Biochemist: What is the starting design, and how does it sit? The target is an Fe/B12 periplasmic-binding domain-containing protein from Actinomycetota, possibly just one domain.

Target: MRVATLSEMLEEIVRLGEATGMEEHAHELRGELEGRLATVRAAVAGTGAPRVVALQRLNPPRVAGFWVPEMISIAGGEDVAGDPGLNPPAVGWGELESLRADVVVVMPEGSLGDAEAQAMELWERIAALGATRIYAVDGTTFAEPGPRLVDGVELLGHILHPDLIDPPGVVGFKALRAPASRPARGTHR

Starting minibinder: MSPEREELREALRFLRNWLDYQKPHDPDPEWIEEFRERLREFAERRADELTEETRREIRRMFELMER

Predicted starting complex, target first:
């Protein structure tokens, strides 16, 4: 079965555990993951939900889809760009600006350093989205359906509600700020 | 692709994603030993269905468990 949502990933754990001879460990894993998700849900219950744009690609921009909208919802945010279970097409920067995000999370597949470098290269575009908080994260945590997605939910919970949820410690992330002023690379000087 | 080979690839992806989750969370050495044994049994049971690609994937998982 092709997994497209976090809920589908959890449903598959026991089935695939049986198919691989790992039934008891798979039951334990699913219980552990469900408990971690329930803890995040409880911590953010009754809070305001920041408006979130999560980007899996920056050039051209593409919003994160599949399980990421559900992850944002559990983490106490509102995904204003993605649809659960779908892989959205590339979008324009102008369309993203119109969404008026509170938080932007940059998660291209790759390391935290790769995400940060890409975000800095396109900083003017990302800053134009108007969000007051912009983060880069290690995109490998979000790239495939599997138990690591629950680490991603905890990280998003921390990013969206830093006073309520501690970061998971196993996922790299960084708050981004405007780069220091540098000489322009223009030829007209 | 046959249903059996598709199930094989799905199962290997599941095992790899589980191992990728477990390693950073410092798994119990007993868990690693059991996972290794179950992977070996799975590969033996499905030996006729393995390709060079799936054999390489299985080898990589054994290597990851030793690190």

Structural biologist: These structures and binding effects are model predictions, and experiments might disagree. The binder's first helix lays Phe14, Leu15, Trp18 and Tyr21 along the target's helices and the loop around Pro145. Its second helix brings Trp31, Phe35 and Phe42 against the target's His25, Met22 and Thr20, respectively.

Biochemist: What does leucine do in place of the binder's Ala11, in the first helix?

Structural biologist: Predicted binding stays about the same. Alanine only grazes the target's Leu16, while leucine reaches its Ala19 and Thr20. However, the binder's Arg45 loses a hydrogen bond to the Ala19 backbone, which may offset the added packing. Alanine stays.

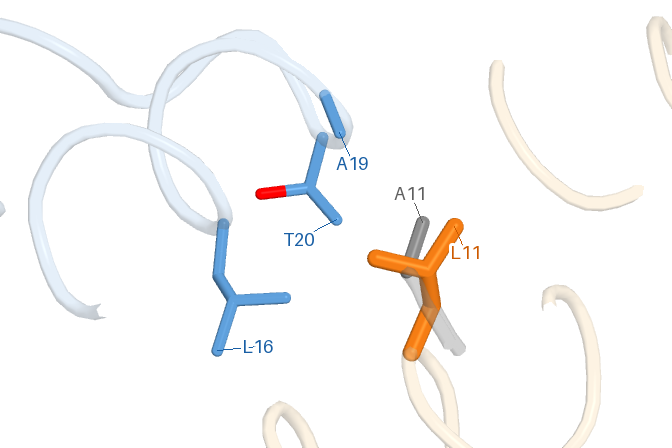
Leucine in place of Ala11 near the target's Leu16, Ala19 and Thr20, with the old side chain gray, the new one orange and target residues blue. The close-ups each come from a single predicted structure, whose polar contacts are dashed; the text follows the consensus of the predictions, so the two can differ.

Biochemist: And tyrosine in place of Phe14, with lysine in place of Arg38 in the second helix?

Structural biologist: Together they leave predicted binding essentially unchanged. Phenylalanine touches the target's Ile13 and Leu16; tyrosine keeps Leu16 and meets Val3, Glu12 and Pro145. Lysine lies against the target's Gly21 and Met22, as arginine does. Neither conservative substitution is kept.

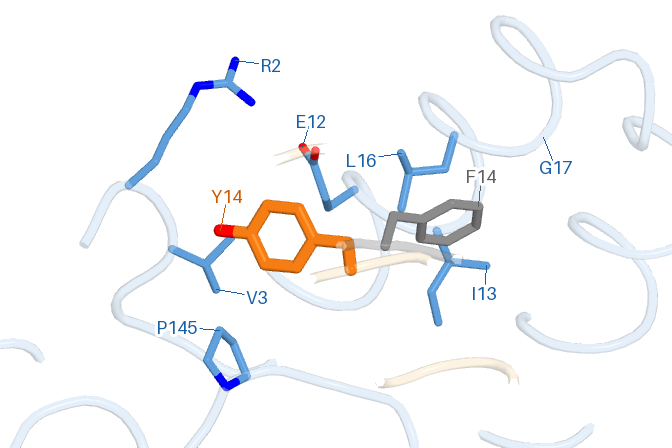
Tyrosine in place of Phe14, with target residues including Val3, Glu12, Ile13, Leu16 and Pro145.

Biochemist: What about arginine in place of Glu7, early in the first helix?

Structural biologist: That is predicted to strengthen binding, and the variant becomes the running best. Neither side chain holds a steady contact with the target, so contacts don't explain it. Reversing the charge might suit an acidic target, but that is conjecture.

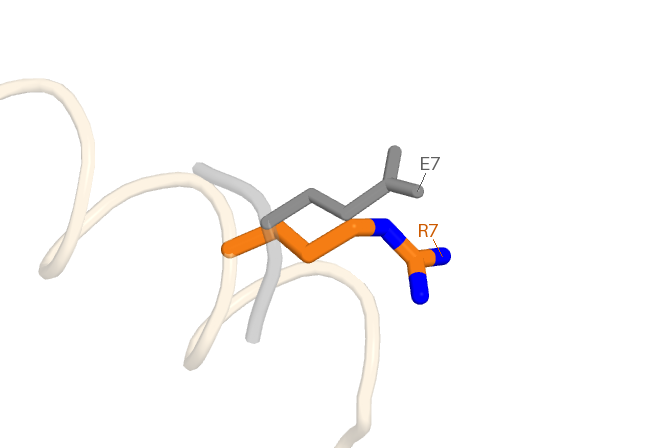
Arginine in place of Glu7, with no target residue close enough to draw.

Biochemist: On that background, what does methionine in place of Phe14 do?

Structural biologist: It makes no real difference to predicted binding. The flexible chain keeps the target's Leu16 and trades Ile13 and Gly17 for Glu12, Pro145 and Gly146. An aromatic ring seems optional here, though the running best retains it.

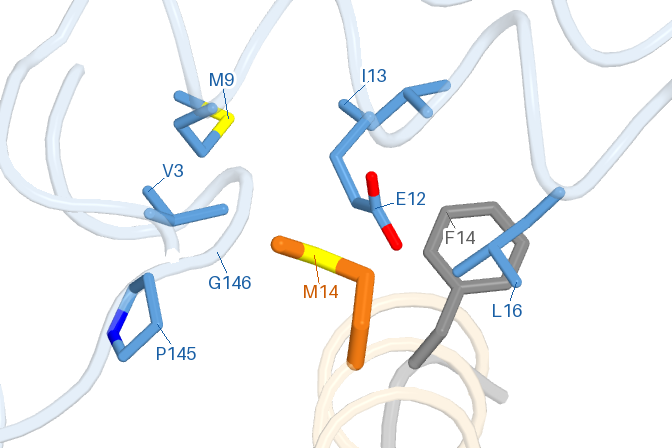
Methionine in place of Phe14, with target residues including Glu12, Ile13, Leu16, Pro145 and Gly146.

Biochemist: Suppose methionine in place of Phe14 comes with leucine in place of Glu10, a turn earlier.

Structural biologist: The pair is predicted to strengthen binding, and both carry forward. Glu10 forms a salt bridge with the target's Arg15 but also sits near its like-charged Glu12. Leucine rests against the target's Val3 and Glu12, and methionine against Glu12 and Pro145. Since methionine alone is neutral, the gain probably depends on leucine, alone or in combination, perhaps through relieving that repulsion.

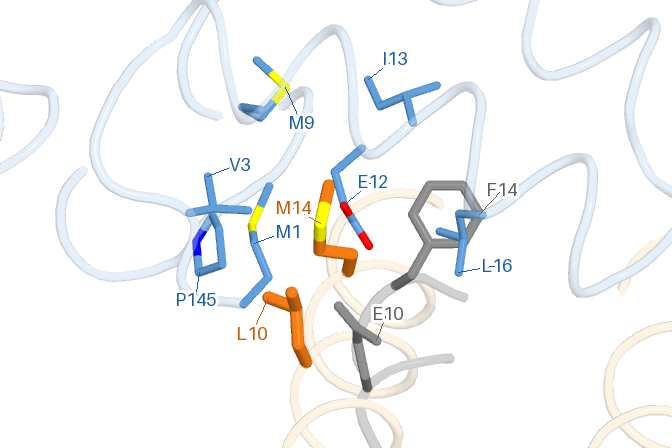
Leucine in place of Glu10 and methionine in place of Phe14, with target residues including Val3, Glu12, Leu16 and Pro145.

Biochemist: How does lysine fare in place of Tyr21, further along that helix?

Structural biologist: It is predicted to weaken binding sharply, so tyrosine stays. Tyrosine sits among the target's Leu29, Leu33, Pro147, Arg148 and Asp151, and hydrogen-bonds to Glu32 and Arg36. With lysine, the binder's placement is too uncertain to describe new contacts. Presumably a slender, charged chain cannot replace a broad ring with a polar tip.

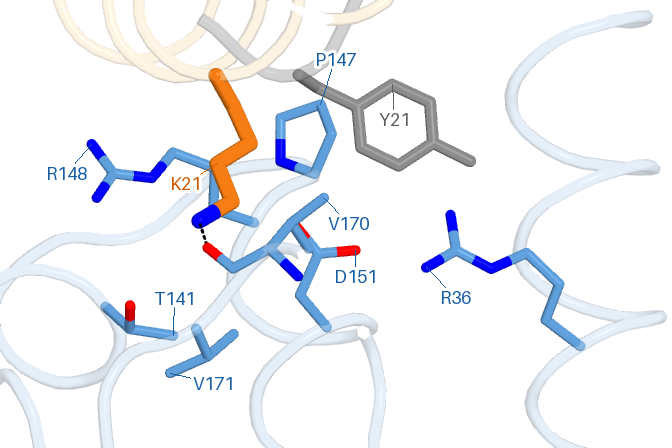
Lysine in place of Tyr21, with target residues including Arg36, Pro147, Arg148 and Asp151.

Biochemist: What about tryptophan in place of Arg7, plus serine in place of Phe42 in the second helix?

Structural biologist: This variant is predicted to weaken binding greatly and is dropped. Arginine only brushes the target's Met1, whereas tryptophan lies against its Ala19. Phe42 covers the target's Ala19 and Thr20, while serine offers a hydrogen bond to the Ala19 backbone. The binder's Leu15 also leaves the target's Leu16 and Thr20. Lost hydrophobic cover is a plausible cause, but the substitutions cannot be judged separately.

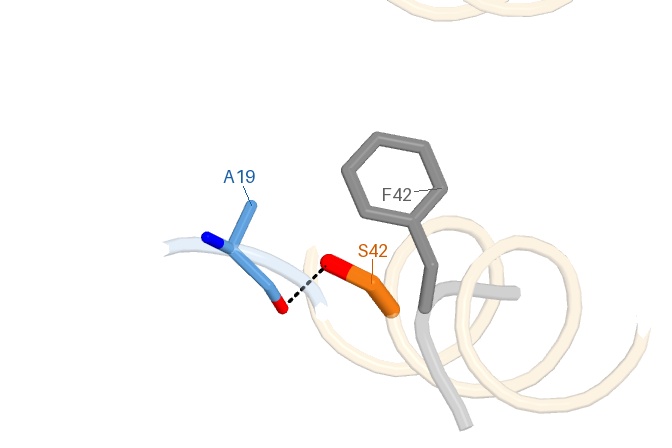
Serine in place of Phe42 beside the target's Ala19, with the old binder laid onto the new pose.

Biochemist: And lysine in place of Arg7?

Structural biologist: Predicted binding hardly moves. The faint touch on the target's Met1 disappears, and lysine finds no lasting partner. That fits the idea that charge matters more here than a particular contact. Arginine remains.

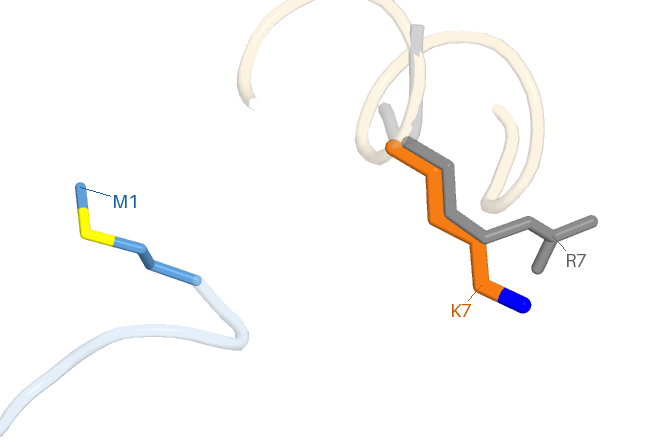
Lysine in place of Arg7, near the target's Met1.

Biochemist: What happens with glutamate in place of Tyr21?

Structural biologist: It is predicted to weaken binding severely and is discarded. Again the binder has no reliable placement. With both charges faring badly, the likely problem is losing tyrosine's fit against the target's Leu29, Leu33 and Pro147, along with its hydrogen bonds.

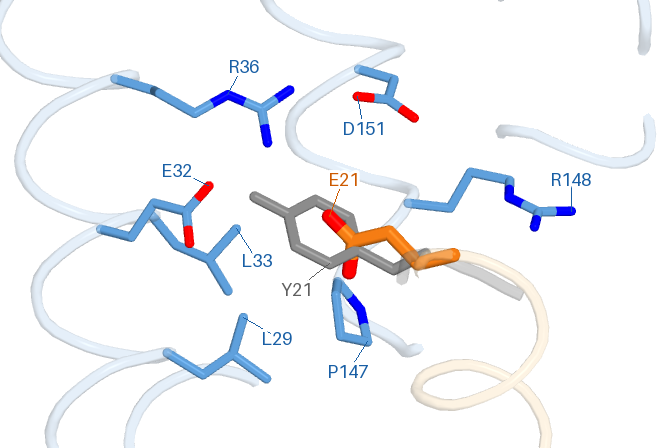
Glutamate in place of Tyr21, with target residues including Leu29, Glu32, Leu33, Arg36 and Pro147.

Biochemist: In the second helix, what about phenylalanine in place of Trp31?

Structural biologist: Binding is predicted to stay level. Both rings lean on the target's His25, so the smaller aromatic appears sufficient. The running best keeps tryptophan.

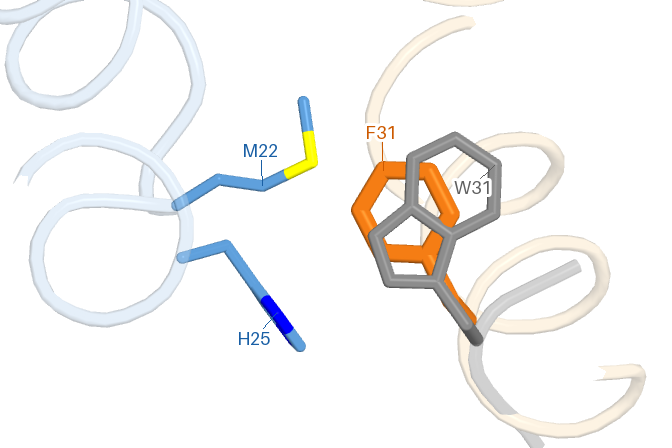
Phenylalanine in place of Trp31, beside the target's Met22 and His25.

Biochemist: And aspartate in place of Asn17, in the first helix?

Structural biologist: There is no appreciable change in predicted binding. Both lie along the target's Gly146, Pro147 and Arg148 and hydrogen-bond to the Arg148 backbone. Aspartate gives up Pro145 and adds a salt bridge to Arg148, whose benefit may be cancelled by the cost of shedding water from the charges. Asparagine stays.

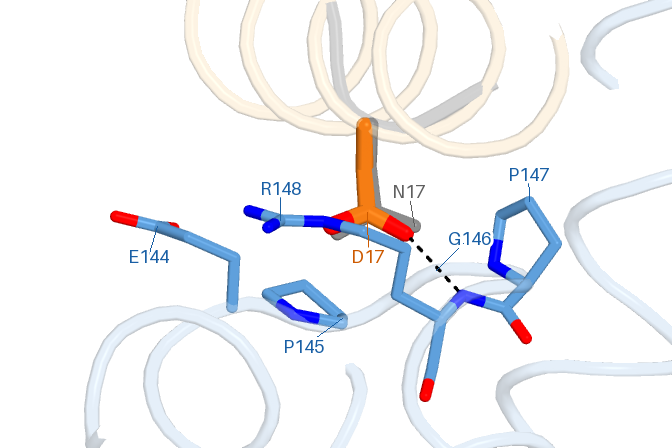
Aspartate in place of Asn17, along the target's Glu144 to Arg148.

Biochemist: What does isoleucine do in place of Pro24, near that helix's end?

Structural biologist: It is predicted to strengthen binding and joins the running best. Proline scarcely reaches the target's Val170, while isoleucine nestles against both Val170 and Arg148. The binder's His25 also gains a hydrogen bond to the target's Asp151. Better reach probably helps, and removing proline may relax the helix.

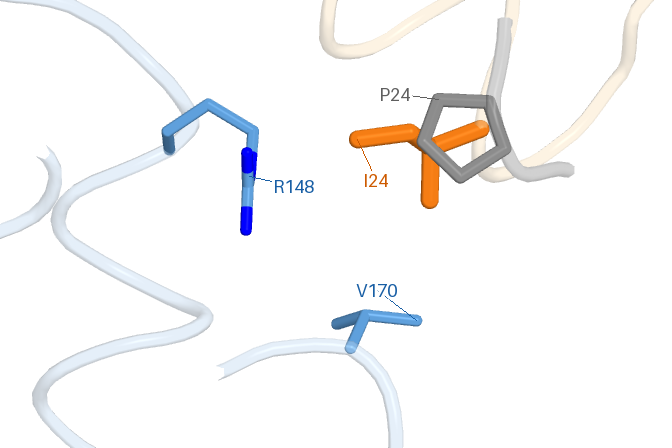
Isoleucine in place of Pro24, beside the target's Arg148 and Val170.

Biochemist: How about arginine in place of Trp31?

Structural biologist: That substitution is predicted to weaken binding substantially and isn't kept. Tryptophan here covers the target's Met22 and His25, whereas arginine merely skims its Glu28. The binder's Glu34 also loses its hydrogen bond to that histidine. Given that phenylalanine is tolerated, this patch seems to favor an aromatic face.

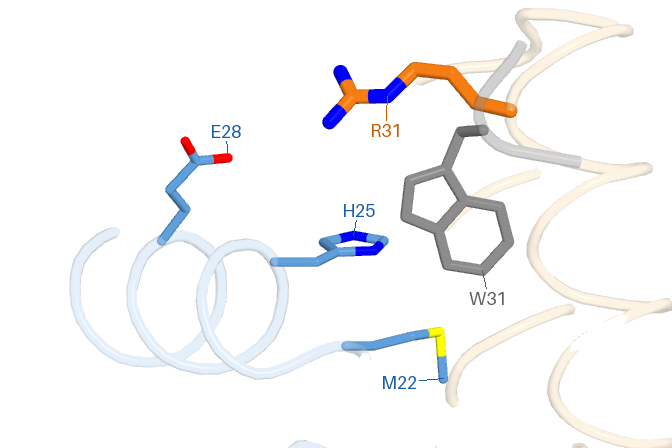
Arginine in place of Trp31, with the target's Met22, His25 and Glu28.

Biochemist: And lysine in place of Leu15, midway along the first helix?

Structural biologist: Lysine is predicted to weaken binding by a wide margin, so leucine stays. Leucine sits against the target's Thr20; lysine hydrogen-bonds to it and touches Leu16. That bond probably cannot repay placing a charge in largely nonpolar surroundings.

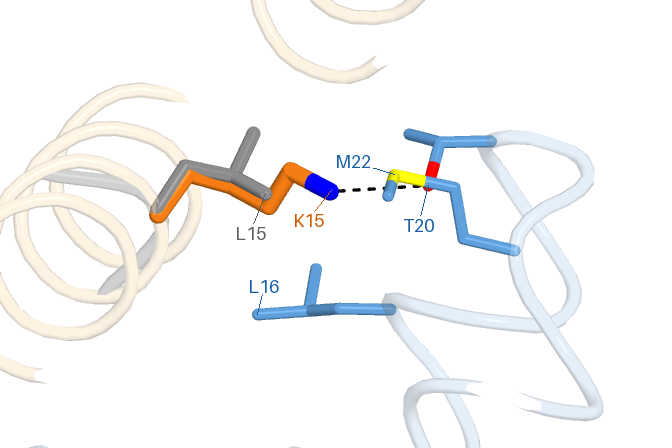
Lysine in place of Leu15, with the target's Leu16, Thr20 and Met22.

Biochemist: What about aspartate in place of Ile24?

Structural biologist: Predicted binding is much the same, and isoleucine is retained. Aspartate exchanges packing on the target's Arg148 and Val170 for a salt bridge to Arg148, though it approaches the like-charged Asp151. Apparently either way of engaging that arginine serves, or simply replacing proline is what matters.

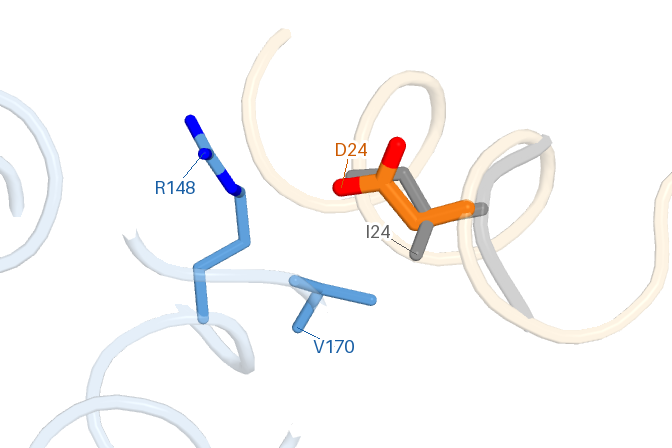
Aspartate in place of Ile24, beside the target's Arg148 and Val170.

Biochemist: And glutamate in place of Leu15?

Structural biologist: It is predicted to weaken binding, though less than lysine, and is set aside. Leucine's packing on the target's Thr20 gives way to glancing contact with Leu16 and Thr20, and the binder's Phe42 loses Ala19 and Thr20. This spot seems to prefer a nonpolar side chain to either charge.

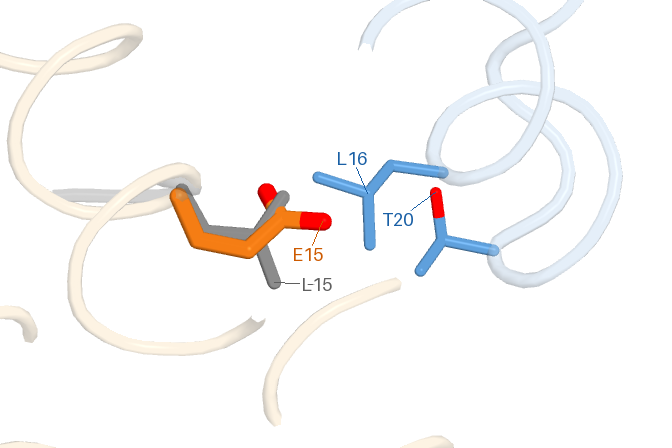
Glutamate in place of Leu15, near the target's Leu16 and Thr20.

Biochemist: Which design is best overall?

Structural biologist: The one with Arg7, Leu10, Met14 and Ile24. It is predicted to bind far more strongly than the start, with a confidently modelled interface.

Its sequence: MSPERERLRLALRMLRNWLDYQKIHDPDPEWIEEFRERLREFAERRADELTEETRREIRRMFELMER

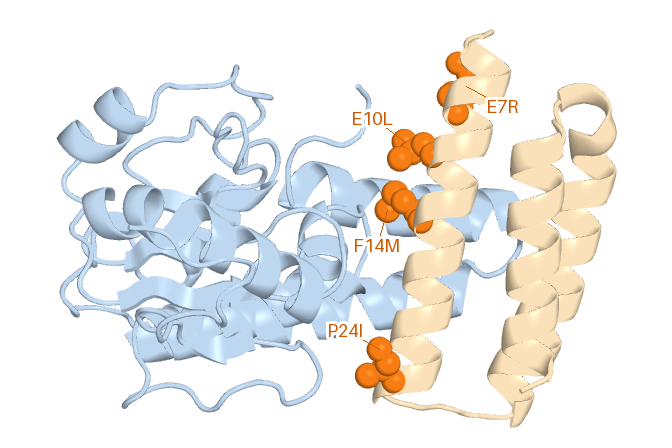
The final complex, with the target pale blue, the binder pale orange and side chains that differ from the start as orange spheres.

Biochemist: So what does this target want from a binder?

Structural biologist: The predictions favor tyrosine at binder position 21, packing and hydrogen-bonding between the target's Leu29 to Arg36 stretch and Pro147. They favor a nonpolar residue at 15 against the target's Thr20, and an aromatic at 31 against its His25. Trp18, Phe35 and Phe42 extend that hydrophobic surface, though none is varied alone.

Elsewhere there is latitude: phenylalanine, tyrosine or methionine at 14, asparagine or aspartate at 17, and isoleucine or aspartate rather than proline at 24. Arginine or lysine is favored at 7, as is leucine over glutamate at 10 alongside Met14. The substitutions to avoid are charged residues at 15 or 21, arginine at 31, and tryptophan at 7 combined with serine at 42.